# A helical minibinder against bacterial ZapA

## The starting design

The starting design is a 92-residue minibinder whose two long helices, joined by a loop, lie along the bacterial cell division protein ZapA.

Target sequence: MRSVEVQILGQSYAIKTDEDEAYIKSLAGYIDEKLKEIYSVAPNINQAKATVMAAFGIADELFKIRMEQENLDKMIEEKTRILSGLLE

Starting binder sequence: NNLTPEEDREAIRVHLIELIQFLNSQIPLYRARRAELAEAIRRGTASVPSSVSGESKRAAQRKFNKVLDAFDKRIEDYKALIGILERMLAGL

Modelled complex:
Amino acid sequence: MRSVEVQILGQSYAIKTDEDEAYIKSLAGYIDEKLKEIYSVAPNINQAKATVMAAFGIADELFKIRMEQENLDKMIEEKTRILSGLLE
Amino acid sequence: NNLTPEEDREAIRVHLIELIQFLNSQIPLYRARRAELAEAIRRGTASVPSSVSGESKRAAQRKFNKVLDAFDKRIEDYKALIGILERMLAGL
């Protein structure tokens, strides 16, 4: 376990992790970009609120991607099962 | 059984065509998801300071590549399945 320092909106944070330093800093860069986007449309927003909004945006993107993949997998499985039944 | 051999063959043909078309429609969508992820990785990585060791950067890149490779593996699996289905269709 080590501490990795990252910069988010110009502020330093210490992240305790077992992951590679470059990996953690890459994640911080992605989060920083999301926050900058929020500030571009709401320049006067409170930083704590902007952070919560960014977290919601990331969570929303994750859940939507998971649901899309599950729906695709289900459709392929269904069509494959129909075809297999016809060939048996 | 109420289907003739010819009716059975036609039903198989229709379902093969539908499955091939469906898989072909999914490949561009999956490529788009991979491209979005690759871009997110690129943008996050662009902010990593030059002072971070090359070894750490390579380790992180290997981890990101493994995730992108999983997308590529699924795309190749779809293409392989399409090839098998096309061969079956040609044999009808």
């Amino acid at each position: 376990m080590r501490s990795v320092e990252v910069q988010i909106l110009g502020q330093s944070y210490a992240i305790k992790t077992d992951e590679d330093e470059a990996y953690i800093k890459s994640l911080a860069g992605y989060i920083d970009e999301k926050l900058k986007e929020i500030y571009s449309v709401a320049p006067n927003i409170n930083q704590a609120k902007a952070t919560v909004m960014a977290a919601f945006g990331i969570a929303d993107e994750l859940f939507k991607i998971r649901m899309e993949q599950e729906n695709l997998d289900k459709m392929i499985e269904e069509k494959t099962r129909i075809l297999s039944g016809l060939l048996e | 059984n109420n289907l003739t051999p010819e009716e059975d063959r036609e039903a198989i043909r229709v379902h093969l065509i539908e499955l091939i078309q469906f898989l072909n429609s999914q490949i561009p969508l999956y490529r788009a998801r991979r491209a979005e992820l690759a871009e997110a990785i690129r943008r996050g990585t662009a902010s990593v300071p030059s002072s971070v060791s090359g070894e750490s950067k390579r380790a992180a890149q290997r981890k990101f590549n493994k995730v992108l490779d999983a997308f590529d593996k699924r795309i190749e699996d779809y293409k392989a399945l399409i090839g098998i289905l096309e061969r079956m269709l040609a044999g009808l």

All structures and binding outcomes here are computed predictions, not measurements.

Binder helix 1 sets I12, H15, L16, L19, F22, L23 and Q26 against a largely nonpolar stretch from target L72 to L87, and binder R33 pairs with target E68. The loop and the beginning of helix 2 gather around target A22, Y23 and S26. Farther along helix 2, binder R74 forms a salt bridge with target D73, and binder Y78 rests on target I76.

Each design is made from and compared with the reference, the best design so far, which at first is the starting design.

## The loop and the helical faces

The first design combines I to V at position 12, V to L at position 48, V to A at position 52 and F to L at position 64. It underperforms in silico. In the reference, binder I12 meets target L86 and L87, while the other three residues cover the patch from target E21 to S26. The variant cannot be placed reliably, so its contacts are unknown. Three edits shrink nonpolar side chains, which may loosen both ends of the interface.

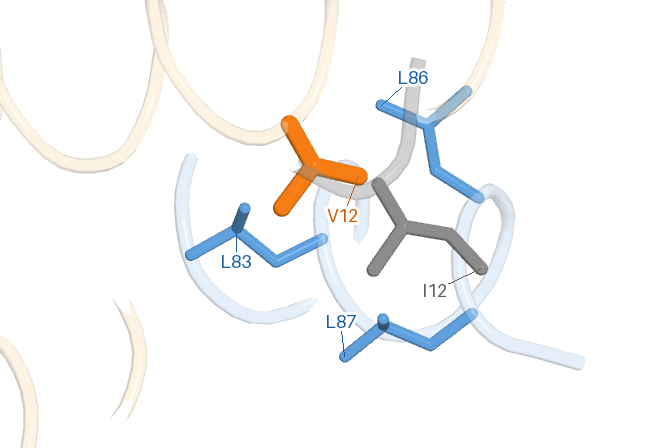
The edit I to V at position 12 is shown with the old side chain in gray, the new one in orange and target L83, L86 and L87 in blue. The close-ups each come from a single predicted structure, whose polar contacts are dashed; the text follows the consensus of the predictions, so the two can differ.

Next come A to D at position 11, L to Y at position 23, Q to F at position 26 and Y to K at position 78, and the design ranks worse. Binder L23 and Y78 originally share target I76, with binder Q26 against target L72 and binder A11 grazing target L86. No dependable pose emerges after the edits. Crowding by the new rings and charges near nonpolar surface are both possible causes.

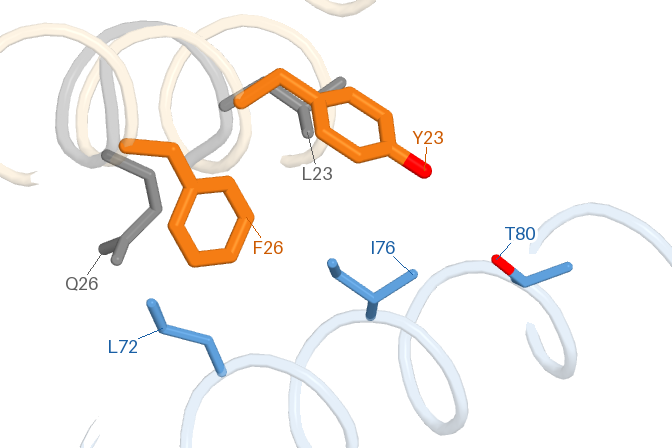
The edits L to Y at position 23 and Q to F at position 26 appear with target L72, I76 and T80.

## Along helix 1

A single edit, L to F at position 19, gives a far better predicted binder. The leucine lies against target K79, and the phenylalanine keeps that contact while also reaching target I76. A broad ring probably covers the lysine's hydrocarbon stem and the neighboring surface more fully. This design becomes the reference.

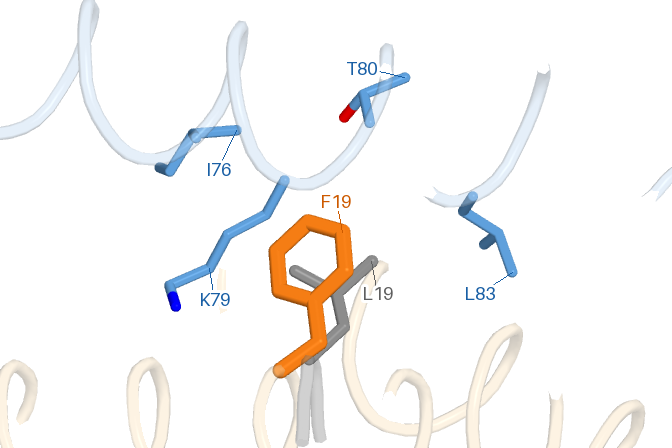
The edit L to F at position 19 is drawn with target I76, K79, T80 and L83.

With D to R at position 8 and A to D at position 40, the design scores above the reference. Binder D8 has no lasting contact, whereas R8 brushes target L86. At the other end of helix 1, binder D40 leans on target Y30 as the alanine does. Binder I12 loses target L87 and binder H15 loses target L86, so the contacts do not readily explain the gain. Both edits are carried forward.

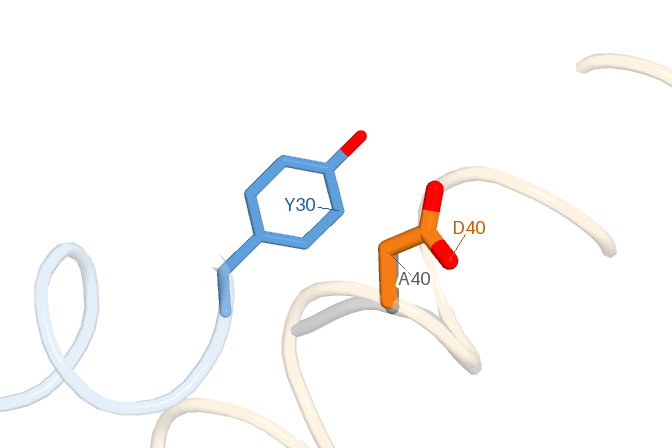
The edit A to D at position 40 is shown beside target Y30.

The next design makes R to K at position 8, I to L at position 12, H to Q at position 15 and Y to L at position 30. It ranks about level, and the reference stays. Binder K8 remains peripheral and L12 adds target L87. However, binder Q15 lacks the histidine's hydrogen bond to the target K79 backbone, and binder L30 lacks the tyrosine's bond to target Q69. Gains and losses may cancel.

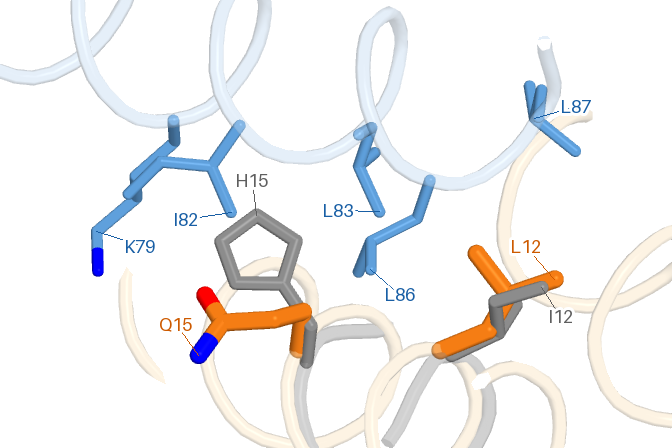
The edits H to Q at position 15 and I to L at position 12 appear with target K79, I82, L83, L86 and L87.

## Both helices against the target's C-terminal helix

Changing Y to R at position 78 and L to I at position 85 leaves the modelled interaction about as strong as before. Binder position 78 trades nonpolar contact with target L72 and I76 for a salt bridge to target D73, plausibly an even exchange. Binder position 85 loses its faint touch on target L83, and binder Y30 parts from target Q69. Neither edit is kept.

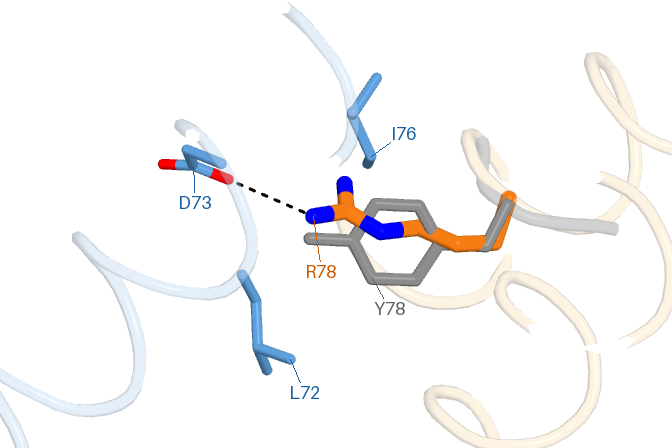
The edit Y to R at position 78 is drawn with target L72, D73 and I76.

Another design joins I to L at position 12, V to A at position 14, H to N at position 15 and F to Y at position 71. It scores on a par with the reference and is set aside. Binder L12 again reaches target L87, and binder E18 gains a salt bridge to target K79, but the short N15 only skims the surface that histidine covers. Binder position 14 makes no stable contact either way, and position 71 stays marginal.

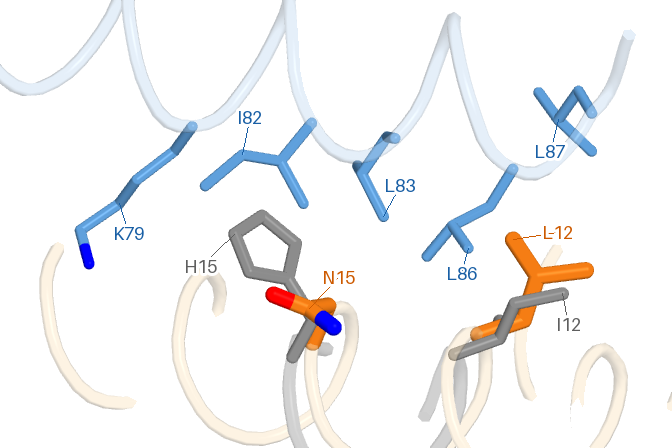
The edits H to N at position 15 and I to L at position 12 are shown with target K79, I82, L83, L86 and L87.

Taken alone, F to Y at position 71 makes no clear difference to the ranking. The phenylalanine grazes target Q69 and the tyrosine grazes target I65, suggesting that the added hydroxyl has little to work with. The reference is unchanged.

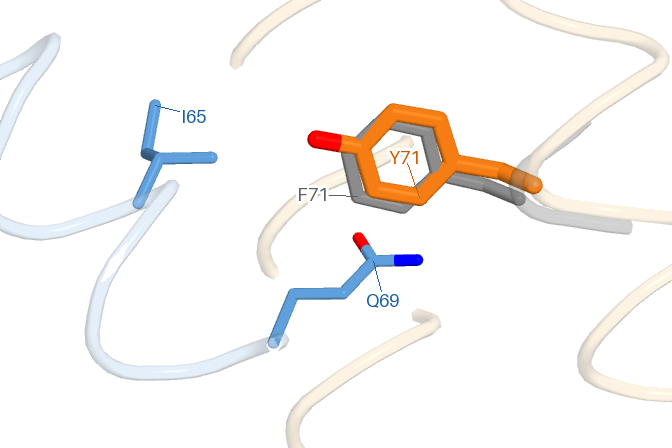
The edit F to Y at position 71 appears with target I65 and Q69.

## Charged contacts and the middle of the interface

The edits I to V at position 12, R to A at position 33, E to Q at position 36 and K to R at position 63 produce a poorer predicted binder and are dropped. Binder A33 cannot replace the arginine's salt bridge to target E68 or its contact with target I65. Binder R63 keeps the bridge to target E19 and meets target Y23, but loses target D20. Binder V12 still reaches target L86 and adds L87, while binder position 36 stays out of contact. Lost charge pairing is a plausible cause, though no edit is isolated here.

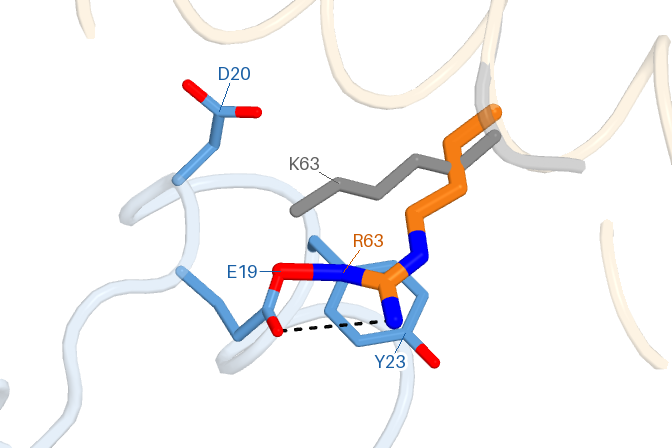
The edit K to R at position 63 is drawn with target E19, D20 and Y23.

A design with L to P at position 3, I to L at position 12, F to Y at position 22 and P to D at position 49 performs much like the reference in silico. Binder Y22 covers target L72, M75 and K79 just as phenylalanine does, and binder L12 adds target L87. The edits at positions 3 and 49 remove only glancing contacts. None is retained.

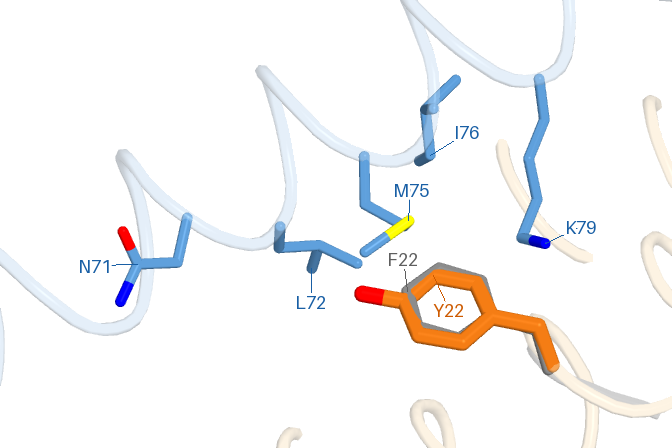
The edit F to Y at position 22 is shown with target N71, L72, M75, I76 and K79.

Next are E to D at position 18, Q to A at position 26, Y to L at position 30 and F to Y at position 71. The modelled interaction gets stronger, making this the new reference. Binder D18 forms a salt bridge with target K79, where E18 has no steady partner. Binder L30 gives up the hydrogen bond to target Q69 and settles on target L72, from which the small A26 largely withdraws. Binder F22 also gains target I76, while binder Y71 stays at the edge.

Leucine suits the nonpolar target L72, and aspartate complements the lysine. Still, L30 has already appeared in a design that ranks level, as has Y71, so the credit belongs to the combination.

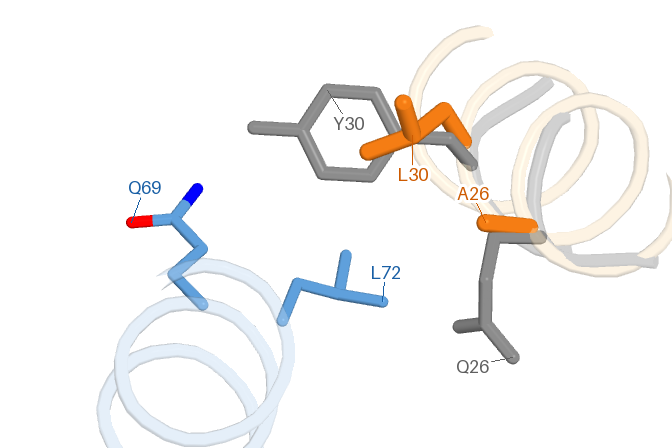
The edits Y to L at position 30 and Q to A at position 26 appear with target Q69 and L72.

## The acidic target loop and the surface around target K79

With L to K at position 16, K to N at position 63, Y to A at position 71 and L to K at position 85, the design scores below the reference. The short, neutral N63 loses the salt bridges to target E19 and D20 and the contact with target Y23. Both new binder lysines put charge near the nonpolar target L83, and binder A71 falls out of contact. Any of these could contribute, and none is kept.

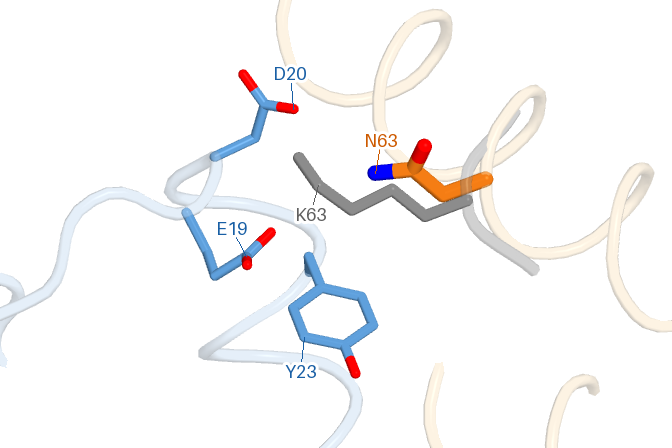
The edit K to N at position 63 is drawn with target E19, D20 and Y23.

Pairing F to I at position 19 with V to M at position 48 ranks worse, so the reference holds. Binder I19 touches target K79 and L83 but lacks the flat ring. Binder M48 keeps the valine's partners, target A22, K25 and S26, yet binder T45 loses its hydrogen bond to target S26, and binder V52 and K57 lose target E21 and A22, respectively. The longer methionine may displace the loop, an effect that cannot be separated from the loss of the ring.

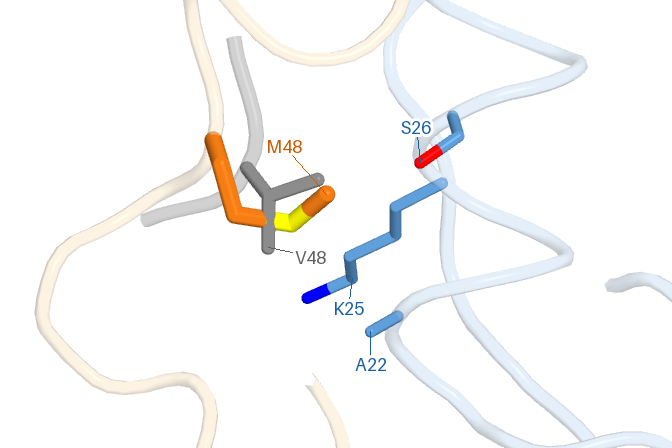
The edit V to M at position 48 is shown with target A22, K25 and S26.

On its own, F to R at position 19 makes the modelled interaction far weaker and is rejected. The arginine still lies along target K79 and even adds a hydrogen bond to target T80, so the contacts alone do not explain the drop. The likely cost is partly burying a positive charge beside a lysine, in a place that suits a nonpolar ring.

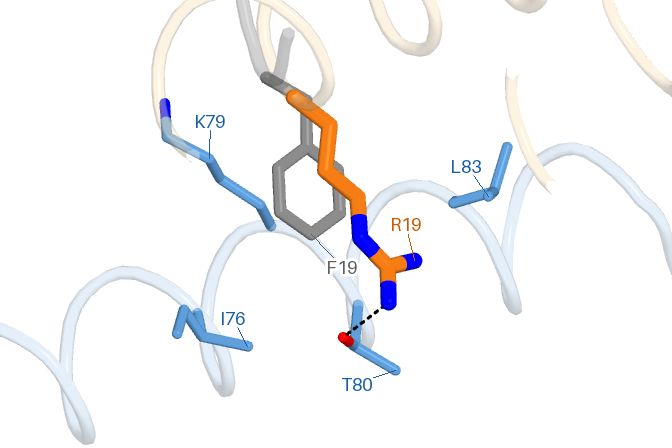
The edit F to R at position 19 appears with target I76, K79, T80 and L83.

The single edit K to R at position 63 scores about the same as the reference and is not adopted. Arginine retains the salt bridge to target E19 and the contact with target Y23, losing only target D20. That bridge seems dispensable, which points to the other edits, perhaps R to A at position 33, as the liability in the earlier design containing R63.

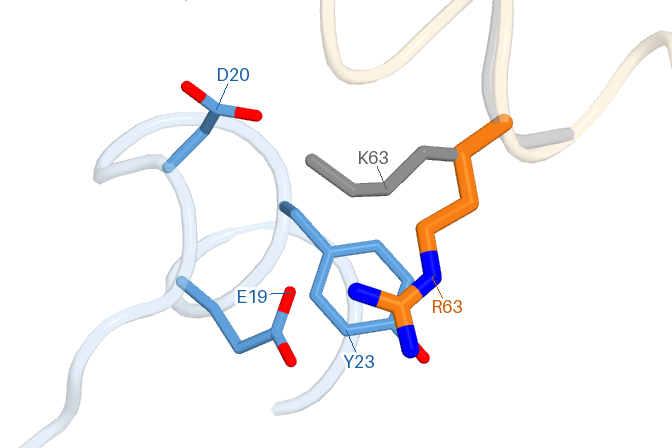
The edit K to R at position 63 is shown beside target E19, D20 and Y23.

## The nonpolar face of helix 1

After F to V at position 22 and A to G at position 26, the ranking is essentially unchanged. Binder F22 spans target L72, M75, I76 and K79, whereas valine reaches only M75. Binder G26, like alanine, just brushes target L72. The broad contact of F22 apparently matters less than its extent suggests. The reference stays.

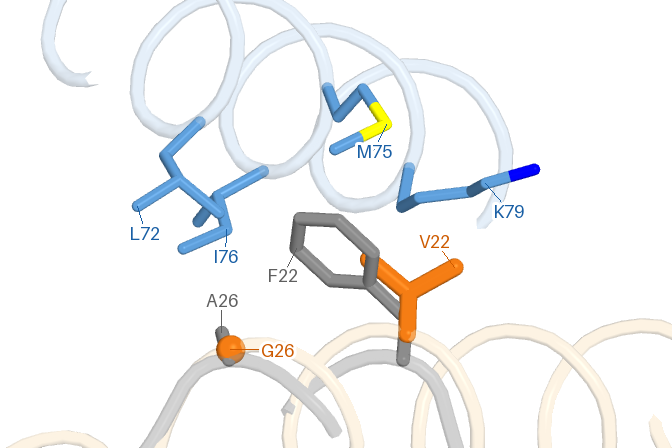
The edits F to V at position 22 and A to G at position 26 are drawn with target L72, M75, I76 and K79.

Combining H to M at position 15 with L to A at position 23 gives a comparable predicted binder, which is not carried forward. Binder M15 loses the backbone hydrogen bond but keeps contact with target K79, I82 and L83 and adds L86. Binder A23 no longer reaches target I76. The added nonpolar contact may offset the losses, or both positions may simply be tolerant.

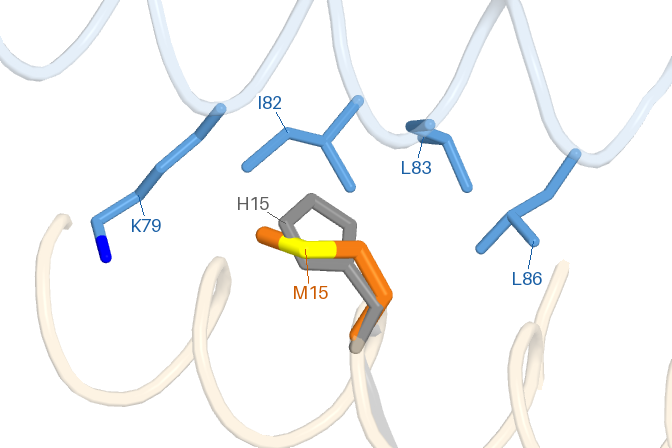
The edit H to M at position 15 appears with target K79, I82, L83 and L86.

A design with F to R at position 19 and Y to N at position 71 underperforms by a wide margin in silico. In the reference, binder F19 rests on target K79 and binder Y71 lightly touches target I65 and Q69. The variant has no trustworthy pose from which to read contacts. Since R19 alone causes a large drop, it is probably the main problem here too.

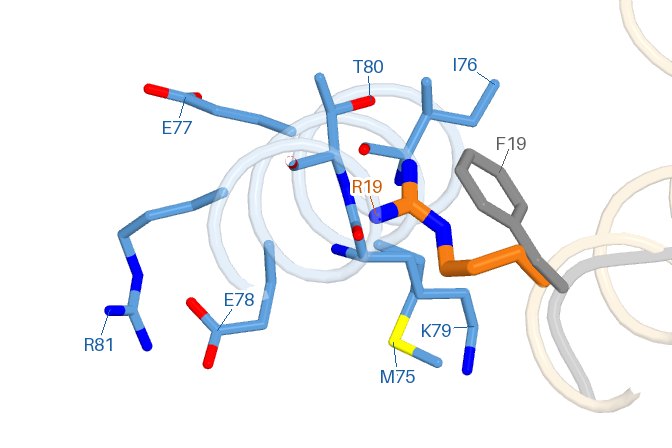
The edit F to R at position 19 is shown with the variant laid onto the earlier design's pose, alongside target M75 through R81.

## What the target wants from a binder

The best design overall is the reference established by the edits at positions 18, 26, 30 and 71. It differs from the start by R8, D18, F19, A26, L30, D40 and Y71, ranks far better, and has a confidently predicted interface.

Final binder sequence: NNLTPEERREAIRVHLIDFIQFLNSAIPLLRARRAELAEDIRRGTASVPSSVSGESKRAAQRKFNKVLDAYDKRIEDYKALIGILERMLAGL

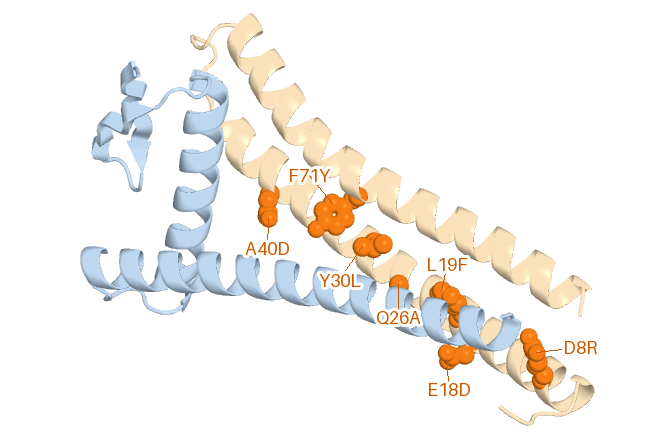
The whole final complex is shown with the target in pale blue, the binder in pale orange and side chains that differ from the start as orange spheres.

The predictions most clearly favor phenylalanine at binder position 19, against target K79. Leucine and arginine both rank far worse there. Around it, they favor a mostly nonpolar face, with binder I12, H15, L16 and M88 covering target I82, L83, L86 and L87. Binder D18 paired with target K79, a small residue at position 26 and L30 on target L72 are favored as a group along with Y71, as are R8 and D40 together. Binder positions 15, 22, 23 and 78 accept some quite different side chains in the combinations tried.

Elsewhere, the favored designs keep binder R33 opposite target E68 and a positive side chain at position 63 by target E19. They also keep binder V48, V52 and F64 around the patch at target A22, Y23 and S26, although this evidence comes mostly from combined edits. The bridge from binder R74 to target D73 persists but is untested.

Above all, the predictions argue against arginine at position 19. More tentatively, they disfavor lysines beside target L83, removing the positive charges at positions 33 and 63, resizing the loop's valines, and adding rings at positions 23 and 26 together.